The target is a CopG family transcriptional regulator from Caulobacteraceae: MNLSMRLPRWAHKQMKAEARAAGRTAADLYGEAVTHFLQEDAPRFRKFLLTGPSSSPSVTLALPKATVARVRELADECDMVISDIIYTAVLVHLGEVQPQALAKAA

The starting binder is an antibody Fv: VH: EVQLVESGGGLVQPGGSLRLSCAASGFPKPLLRVHWVRQAPGKGLEWVAYILVPIGRTSYADSVKGRFTISADTSKNTAYLQMNSLRAEDTAVYYCARFLIKYVKISGKYYLRLTPYWGQGTLVTVSS VL: DIQMTQSPSSLSASVGDRVTITCRASQSISDYFAWYQQKPGKAPKLLIYSATRLESGVPSRFSGSRSGTDFTLTISSLQPEDFATYYCQQYYSVSLTFGQGTKVEIK

In silico complex, binder last:
């Protein structure tokens, strides 16, 4: 399933480079990053999502249908922006944001 | 990867102020998160401060809280440590650092791998 | 802040000795724990992440273990290049506190 969003050029380039180095598609890596974030991090981080710069270019991401459904469900339940969920998941995956920095429980 | 260069160290009297800078260069990646860590001569490492740049979230060690302020200027890709009310015990080499904390999968399990990137350090001496 | 209490502060050992350094966290930190080696005039070098995982290029004589909030670095057979100061660090919180350090000296 295709999802269009604004994502910083450096982040998209780094995701594509990681996927290439691992012999994987970018779609596969984005799907893993978002799915892992939803399973492991999102229950604790619902109030501290990051927003990408408004000047970021538009990209189209191919994500699993189940993952997109889960993102939309979380966005509706918690009054969150879909693109913020995905951007935050990408930053956590790239190691640029410590998962605990987004947590409220600590 | 991103290189960090500290500057602004020097000799200052007790009660004085000093501002340190941490400039990032390398692949076009903004500073998103930076820490300051210091090491007094012959002593151990001490974490000092942290900023998550996009939302301005900060944290400080108890030893510097109320006296030090961390900030960033995204247009210059630079972080700052404003040090006020300096004391002799603040004498140290000050490092800016990035600590990438990234999931790695090993034998079917996820671990959080820490990867440190240190600057070269700048010396602050607080002495009469 | 999470306090990391490291011991001993120093030790003397001979080449070939088994060396053990401990660090205790003031609260539960899971496996978000690292060991560093530092030699004079150099930046700290990461040895162990996630309490037990060796960083790439670190010799297998180094090992880490965890029991609750107690963490141990073991050097199974000390080598001449291992004389250095060792630090623990927690990365459970954003306040990435270090232990006080353990200086390993030649006997």
């Amino acid at each position: 399933m295709n999802l269009s969003m604004r994502l910083p050029r450096w982040a998209h380039k780094q995701m594509k480079a990681e996927a290439r180095a691992a012999g994987r598609t970018a779609a596969d890596l984005y799907g893993e990053a978002v799915t892992h974030f939803l399973q492991e991090d999102a229950p604790r981080f619902r109030k501290f999502l990051l927003t990408g710069p408004s000047s970021s270019p538009s990209v189209t991401l191919a994500l699993p249908k189940a993952t997109v459904a889960r993102v939309r469900e979380l966005a509706d339940e918690c009054d969150m922006v879909i693109s913020d969920i995905i951007y935050t998941a990408v930053l956590v995956h790239l190691g640029e944001v410590q998962p605990q920095a987004l947590a409220k429980a600590a | 990867e991103v290189q960090l260069v500290e500057s602004g160290g020097g000799l200052v009297q007790p009660g004085g102020s000093l501002r340190l800078s941490c400039a990032a260069s390398g692949f076009p990646k903004p500073l998103l998160r930076v820490h300051w860590v210091r090491q007094a001569p012959g002593k151990g490492l001490e974490w000092v401060a942290y900023i998550l740049v996009p939302i301005g979230r900060t944290s400080y060690a108890d030893s510097v809280k109320g006296r030090f302020t961390i900030s960033a200027d995204t247009s210059k890709n630079t972080a700052y440590l404003q040090m006020n009310s300096l004391r002799a015990e603040d004498t140290a080499v000050y490092y800016c650092a990035r600590f990438l904390i990234k999931y790695v999968k090993i034998s079917g399990k996820y671990y959080l791998r820490l990867t440190p990137y240190w600057g070269q350090g700048t010396l602050v001496t607080v002495s009469s | 802040d999470i306090q990391m209490t490291q011991s001993p502060s120093s030790l003397s050992a001979s080449v070939g000795d088994r060396v053990t350094i401990t660090c205790r966290a003031s609260q539960s930190i899971s496996d978000y724990f690292a060991w560093y080696q530092q030699k004079p005039g150099k930046a700290p070098k990461l040895l162990i992440y996630s309490a037990t995982r060796l960083e790439s290029g670190v010799p297998s004589r180094f090992s880490g273990s965890r029991s609750g909030t107690d963490f141990t670095l073991t050097i199974s057979s000390l080598q001449p290049e291992d004389f250095a100061t060792y630090y623990c660090q927690q990365y459970y919180s954003v306040s990435l506190t270090f232990g006080q350090g353990t200086k390993v000296e030649i006997k």

The site combines helical target residues, including W10, Q14, E18, H36 and L91, with loops at F48 to L50 and G95 to Q98. Antibody residues are marked HC (heavy chain) or LC (light chain) and numbered sequentially along each chain; unmarked residues belong to the target. All structures and binding effects here come from computational prediction, not from experiments. Each design is built on the best so far, called the template, and compared with it.

What happens when HC R57T, HC Y103R and LC E55Q are made together?

Result: Predicted affinity increases, and this design becomes the template. In CDR-H3, HC Y103 lies against H36, D41, V92 and P99 and hydrogen-bonds to D41; the arginine instead concentrates on H36, adding a hydrogen bond there. HC T57 gives up a bond to the A101 backbone, and LC position 55 has no stable contact either way. The arginine may suit the acidic residues nearby, but its contribution is not isolated.

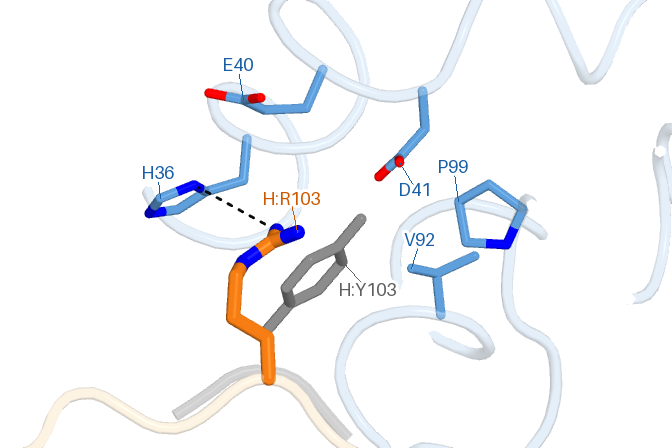
HC Y103R beside target H36, E40, D41, V92 and P99, with the old side chain gray, the new one orange and target residues blue. The close-ups each come from a single predicted structure, whose polar contacts are dashed; only those that persist from model to model count as bonds in the text.

How does the antibody respond to HC L32I, HC L100F and LC Y32I?

Result: The design scores far below the template, and no reliable complex emerges. In the template, HC L32 nestles against W10, L91 and E96, HC L100 rests on G95 and E96, and LC Y32 has no lasting contact. Reshaping either leucine could spoil a close fit, even with another hydrophobic residue.

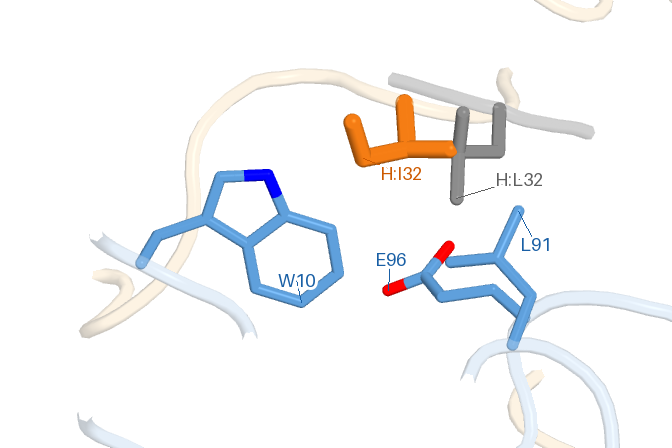
HC L32I with target W10, L91 and E96.

What would you expect from HC L52T, HC I55Y and HC R103Q?

Result: The predicted effect is strongly negative. Beforehand, HC I55 sits against F48 and L50, HC L52 grazes V97 and L102, and HC R103 bonds to H36. More polar CDR-H2 side chains may suit those hydrophobic partners poorly, but the variant cannot be placed confidently enough to tell.

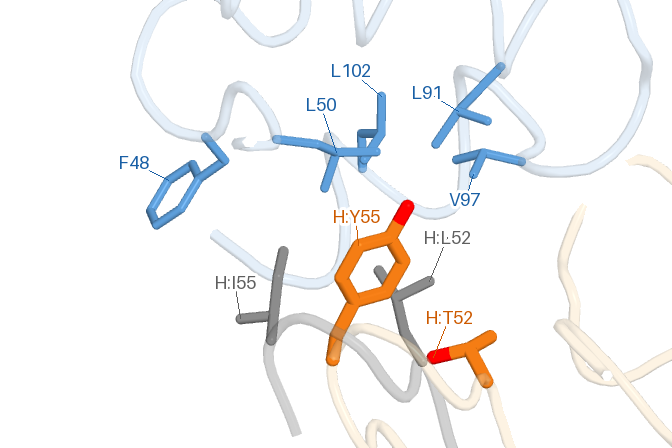
HC I55Y and HC L52T near target F48, L50, L91, V97 and L102.

What does HC R98Y do on its own?

Result: It is predicted to weaken binding. The salt bridge to E96 becomes a hydrogen bond from a neutral side chain, and HC K29 loses its bond to Q14. HC R33 picks up a salt bridge to E96 and a bond to the G95 backbone, apparently without making up the difference.

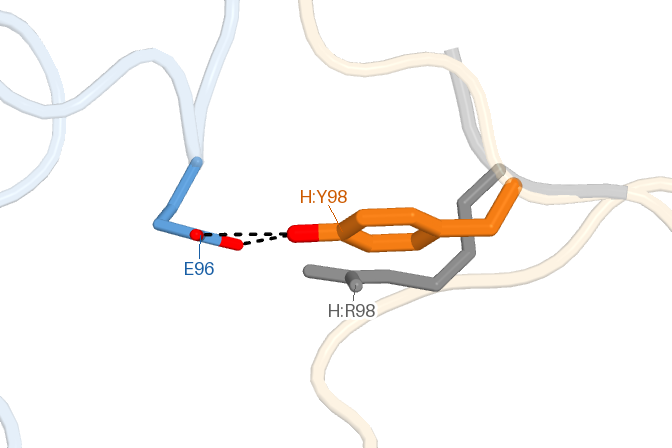
HC R98Y facing target E96.

And what about LC Y92R, in CDR-L3?

Result: Predicted affinity is essentially unchanged, so the template stays. The tyrosine only brushes Q100 and A101, while the arginine hydrogen-bonds to Q100 through its own backbone. Such a bond needs no particular side chain, which may explain why the new charge adds little.

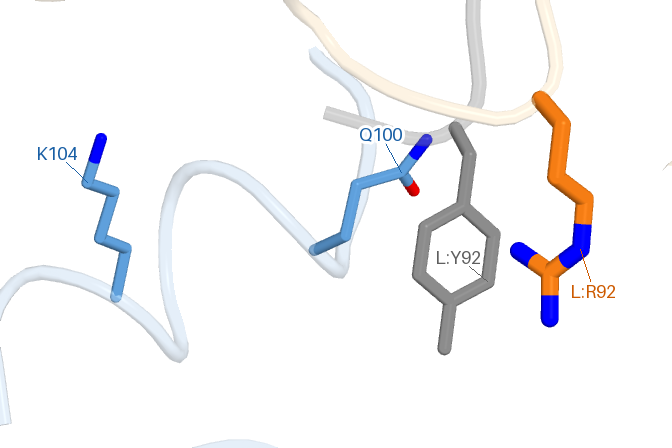
LC Y92R with target Q100 and K104.

Where do HC K29N, HC P54A and HC L112K take us?

Result: Predicted affinity decreases sharply. HC N29 still touches W10, but it loses the Q14 bond and offers E96 a hydrogen bond in place of a salt bridge. HC A54 hardly reaches L50, where proline made close contact, and HC position 112 remains unengaged. Losing lysine's reach and charge is a plausible cause, though the lost packing may also matter.

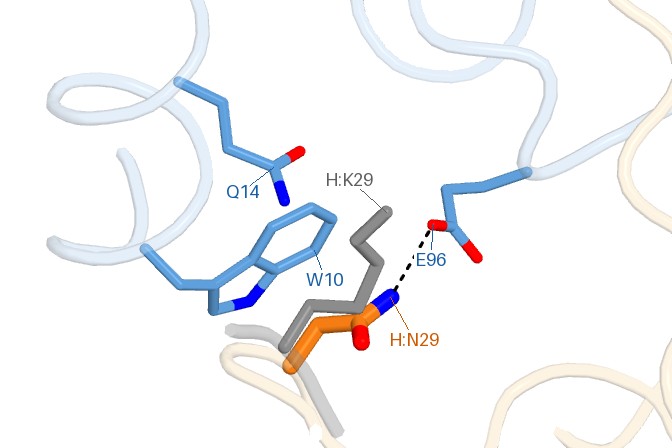
HC K29N among target W10, Q14 and E96.

What follows from the single change HC L32D?

Result: It is expected to reduce affinity greatly, and the complex has no dependable arrangement. Leucine gives W10 and L91 a nonpolar partner. Aspartate would put a negative charge into that patch, beside the already negative E96, which probably explains the loss.

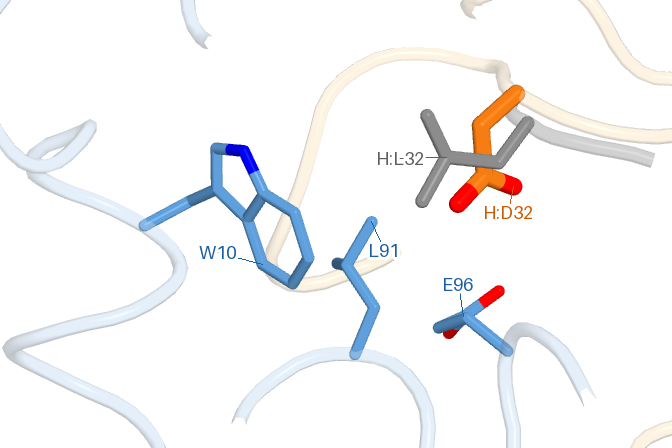
HC L32D, overlaid on the template's pose, with target W10, L91 and E96.

How does HC R98Y fare alongside HC R103L and HC L112H?

Result: This combination scores far below the template. Again HC Y98 trades the E96 salt bridge for a hydrogen bond, and HC K29 releases Q14. HC L103 still leans on H36 but cannot hydrogen-bond through its side chain, while HC H112 finds no steady partner. New bonds from HC R33 to G95 and LC Y91 to Q98 do not compensate. The drop exceeds that of HC R98Y alone, suggesting a further cost, perhaps the H36 bond.

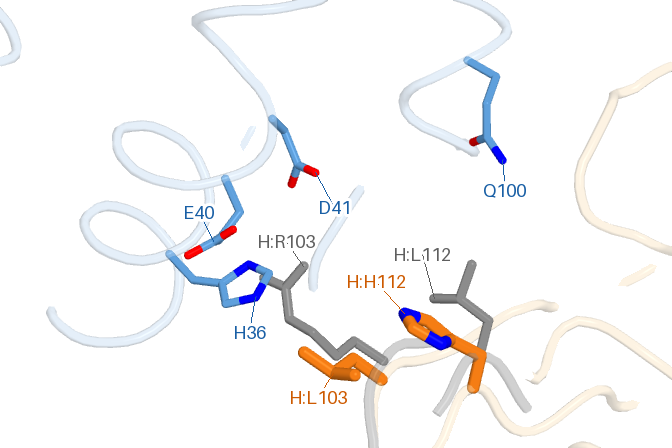
HC R103L and HC L112H with target H36, E40, D41 and Q100.

What if we make HC R98P?

Result: Binding is predicted to weaken greatly. Proline loses hold of E96, and the bond between HC K29 and Q14 disappears too, although HC R33 bridges to E96, HC Y50 meets A101 and LC Y92 bonds to Q100. Proline may fare worse than tyrosine because it offers E96 no hydrogen bond and constrains the base of CDR-H3.

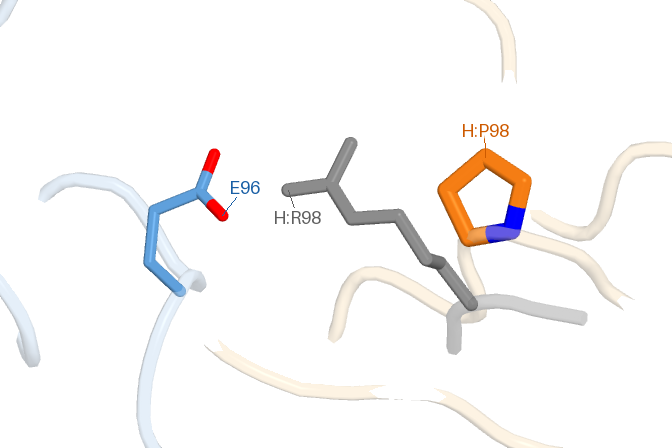
HC R98P and target E96.

What comes of combining HC P30S, LC Y91D and LC S93Q?

Result: The predicted effect is large and negative, leaving the binding geometry uncertain. In the template, HC P30 lies against W10, LC Y91 skims Q100 and LC S93 has no stable contact. Serine might loosen CDR-H1, or aspartate might disturb CDR-L3; the contacts cannot settle which.

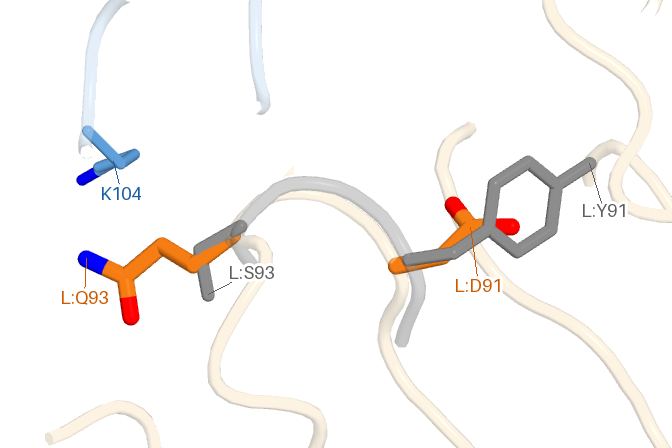
LC Y91D and LC S93Q, overlaid on the template's pose, with target K104.

How would you rank HC L32P?

Result: It scores far below the template, with no trustworthy placement on the target. Proline lacks leucine's reach toward W10 and L91 and restricts the backbone. Together with the aspartate result, this suggests that the position depends on a well-fitting hydrophobic side chain.

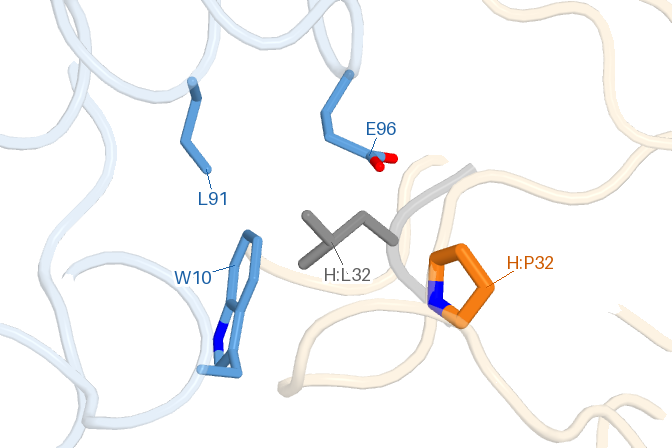
HC L32P, overlaid on the template's pose, beside target W10, L91 and E96.

What is the effect of HC I55M, HC Y110F and HC L112A?

Result: Predicted affinity decreases steeply, and the model settles on no convincing complex. Of the original residues, only HC I55 steadily touches the target, at F48 and L50. The other two might support the shape of CDR-H3, but the contacts do not explain so large a loss.

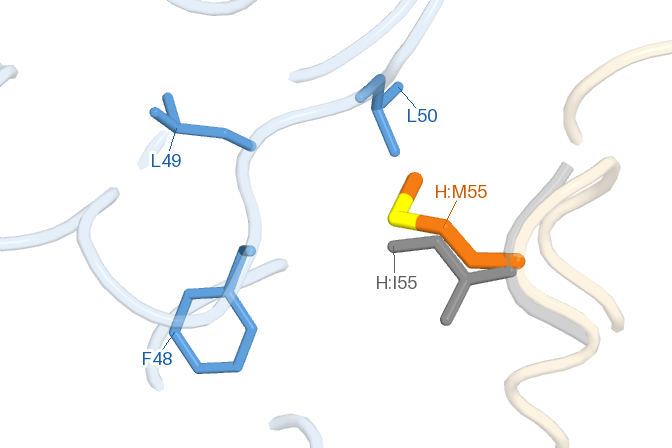
HC I55M, overlaid on the template's pose, with target F48, L49 and L50.

What do HC L32F, HC I55Y and HC I101G do together?

Result: They are expected to reduce affinity severely, and the new contacts cannot be read reliably. Aromatic rings may crowd the surfaces around W10 and L50. HC I101 pairs backbone to backbone with G95 and rests against Q98; glycine removes that side chain and could make the pairing less stable.

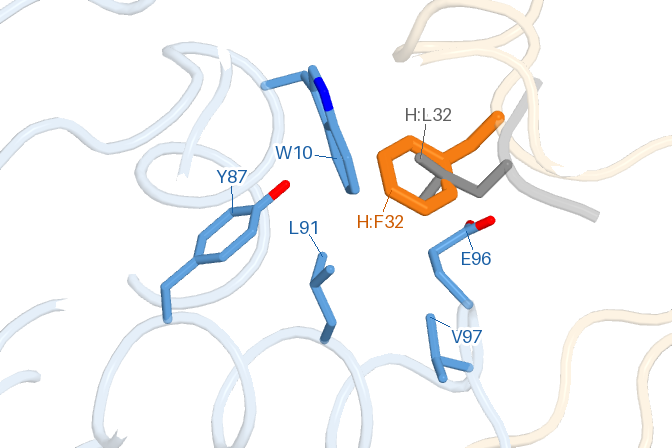
HC L32F amid target W10, Y87, L91, E96 and V97.

What happens with HC R33N alone?

Result: The change is predicted to strengthen binding and is carried forward. Arginine lies along E96 and Q98 and bonds to Q98, whereas asparagine bonds to the E96 backbone. New packing appears between HC Y50 and A101, HC L52 and V97, and HC T57 and K104. The shorter side chain may let CDR-H2 settle closer.

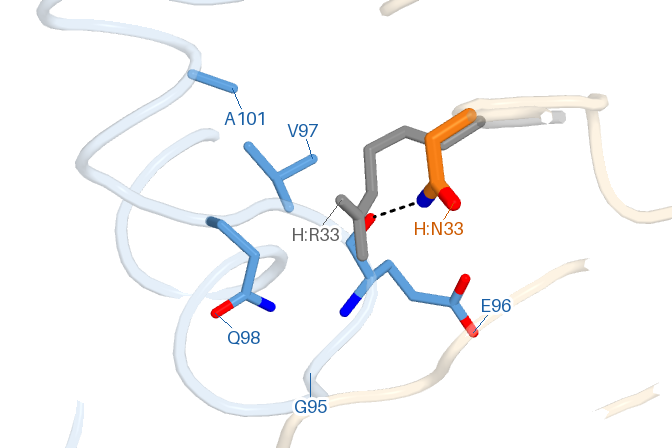
HC R33N with target G95, E96, V97, Q98 and A101.

How does HC I55A compare with this template?

Result: It scores about level and is not kept. Isoleucine's packing against L50 gives way to glancing contact with L50 and A105, and HC K102 loses its bond to the H93 backbone. Neither interaction seems decisive here.

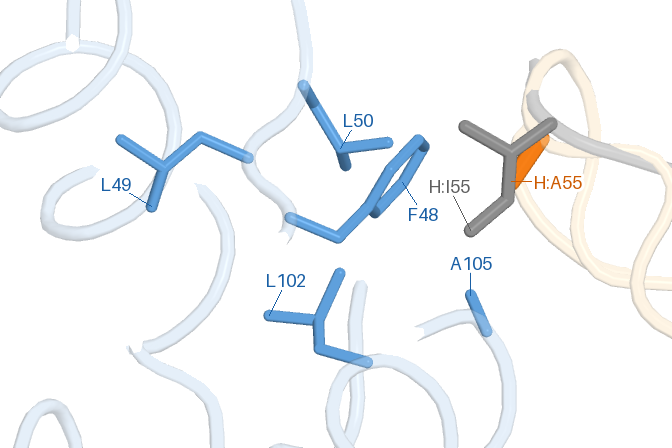
HC I55A near target F48, L49, L50, L102 and A105.

What should we expect of HC N33M, HC S59I and HC L100I?

Result: The predicted effect is positive, and all three changes enter the template. HC M33 gives up the E96 backbone bond for a faint contact, HC I59 replaces a hydrogen bond to K104 with packing, and HC I100 keeps leucine's contacts with G95 and E96. Better nonpolar fit may outweigh the lost bonds, though no single change can take the credit.

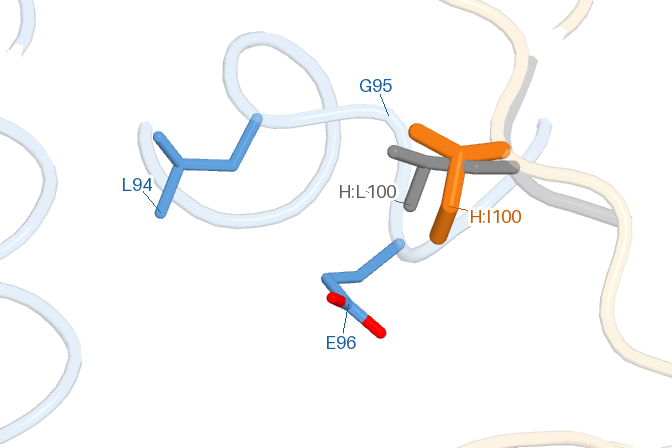
HC L100I beside target L94, G95 and E96.

What about HC L52V, HC I59L and HC F99L?

Result: The predicted effect is neutral, and the template stands. HC V52 keeps A101 but loses V97, HC L59 lets go of K104, and HC position 99 remains marginal. Elsewhere, HC M33 gains packing with A101 and LC V94 with Q98, while LC Y92 loses its Q100 bond. Gains and losses appear to cancel.

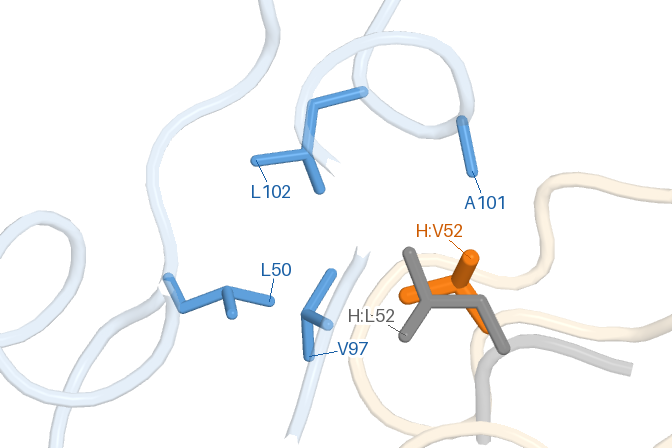
HC L52V with target L50, V97, A101 and L102.

The best design overall carries HC R33M, HC R57T, HC S59I, HC L100I, HC Y103R and LC E55Q. It scores far above the start, with a confidently predicted interface: VH: EVQLVESGGGLVQPGGSLRLSCAASGFPKPLLMVHWVRQAPGKGLEWVAYILVPIGTTIYADSVKGRFTISADTSKNTAYLQMNSLRAEDTAVYYCARFIIKRVKISGKYYLRLTPYWGQGTLVTVSS VL: DIQMTQSPSSLSASVGDRVTITCRASQSISDYFAWYQQKPGKAPKLLIYSATRLQSGVPSRFSGSRSGTDFTLTISSLQPEDFATYYCQQYYSVSLTFGQGTKVEIK

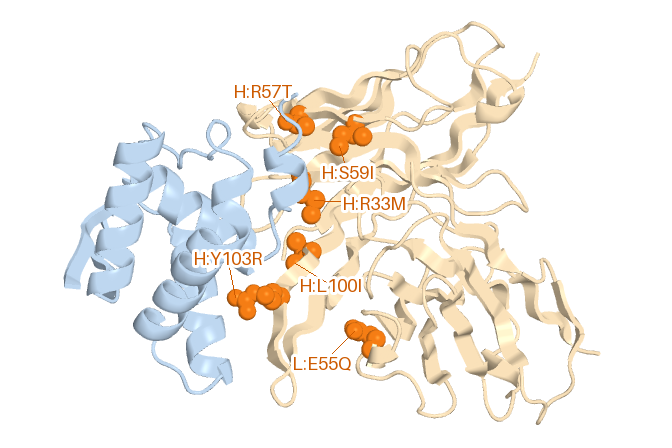
The final complex, with the target pale blue, the binder pale orange and side chains that differ from the start as orange spheres.

So what does this target want from a binder? The predictions favor long, positive side chains around E96, supplied by HC R98 and HC K29, the latter also reaching Q14. Beside them, they favor leucine at HC position 32 against W10 and L91, with HC P30 also meeting W10. CDR-H3 extends the modelled interface: HC I100 covers G95 and E96, HC I101 pairs with the G95 backbone, HC K102 forms a salt bridge with E18, and HC R103 engages E32 and H36.

Around this core, the predictions prefer asparagine to arginine at HC position 33, and favor methionine there in company with HC I59 and HC I100. HC position 55 tolerates alanine, and LC position 92 arginine. They argue against removing the positive charges that meet E96, or placing aspartate or proline at HC position 32. Less certainly, since those changes came in groups, they also discourage aromatic replacements at HC positions 32, 55 and 100.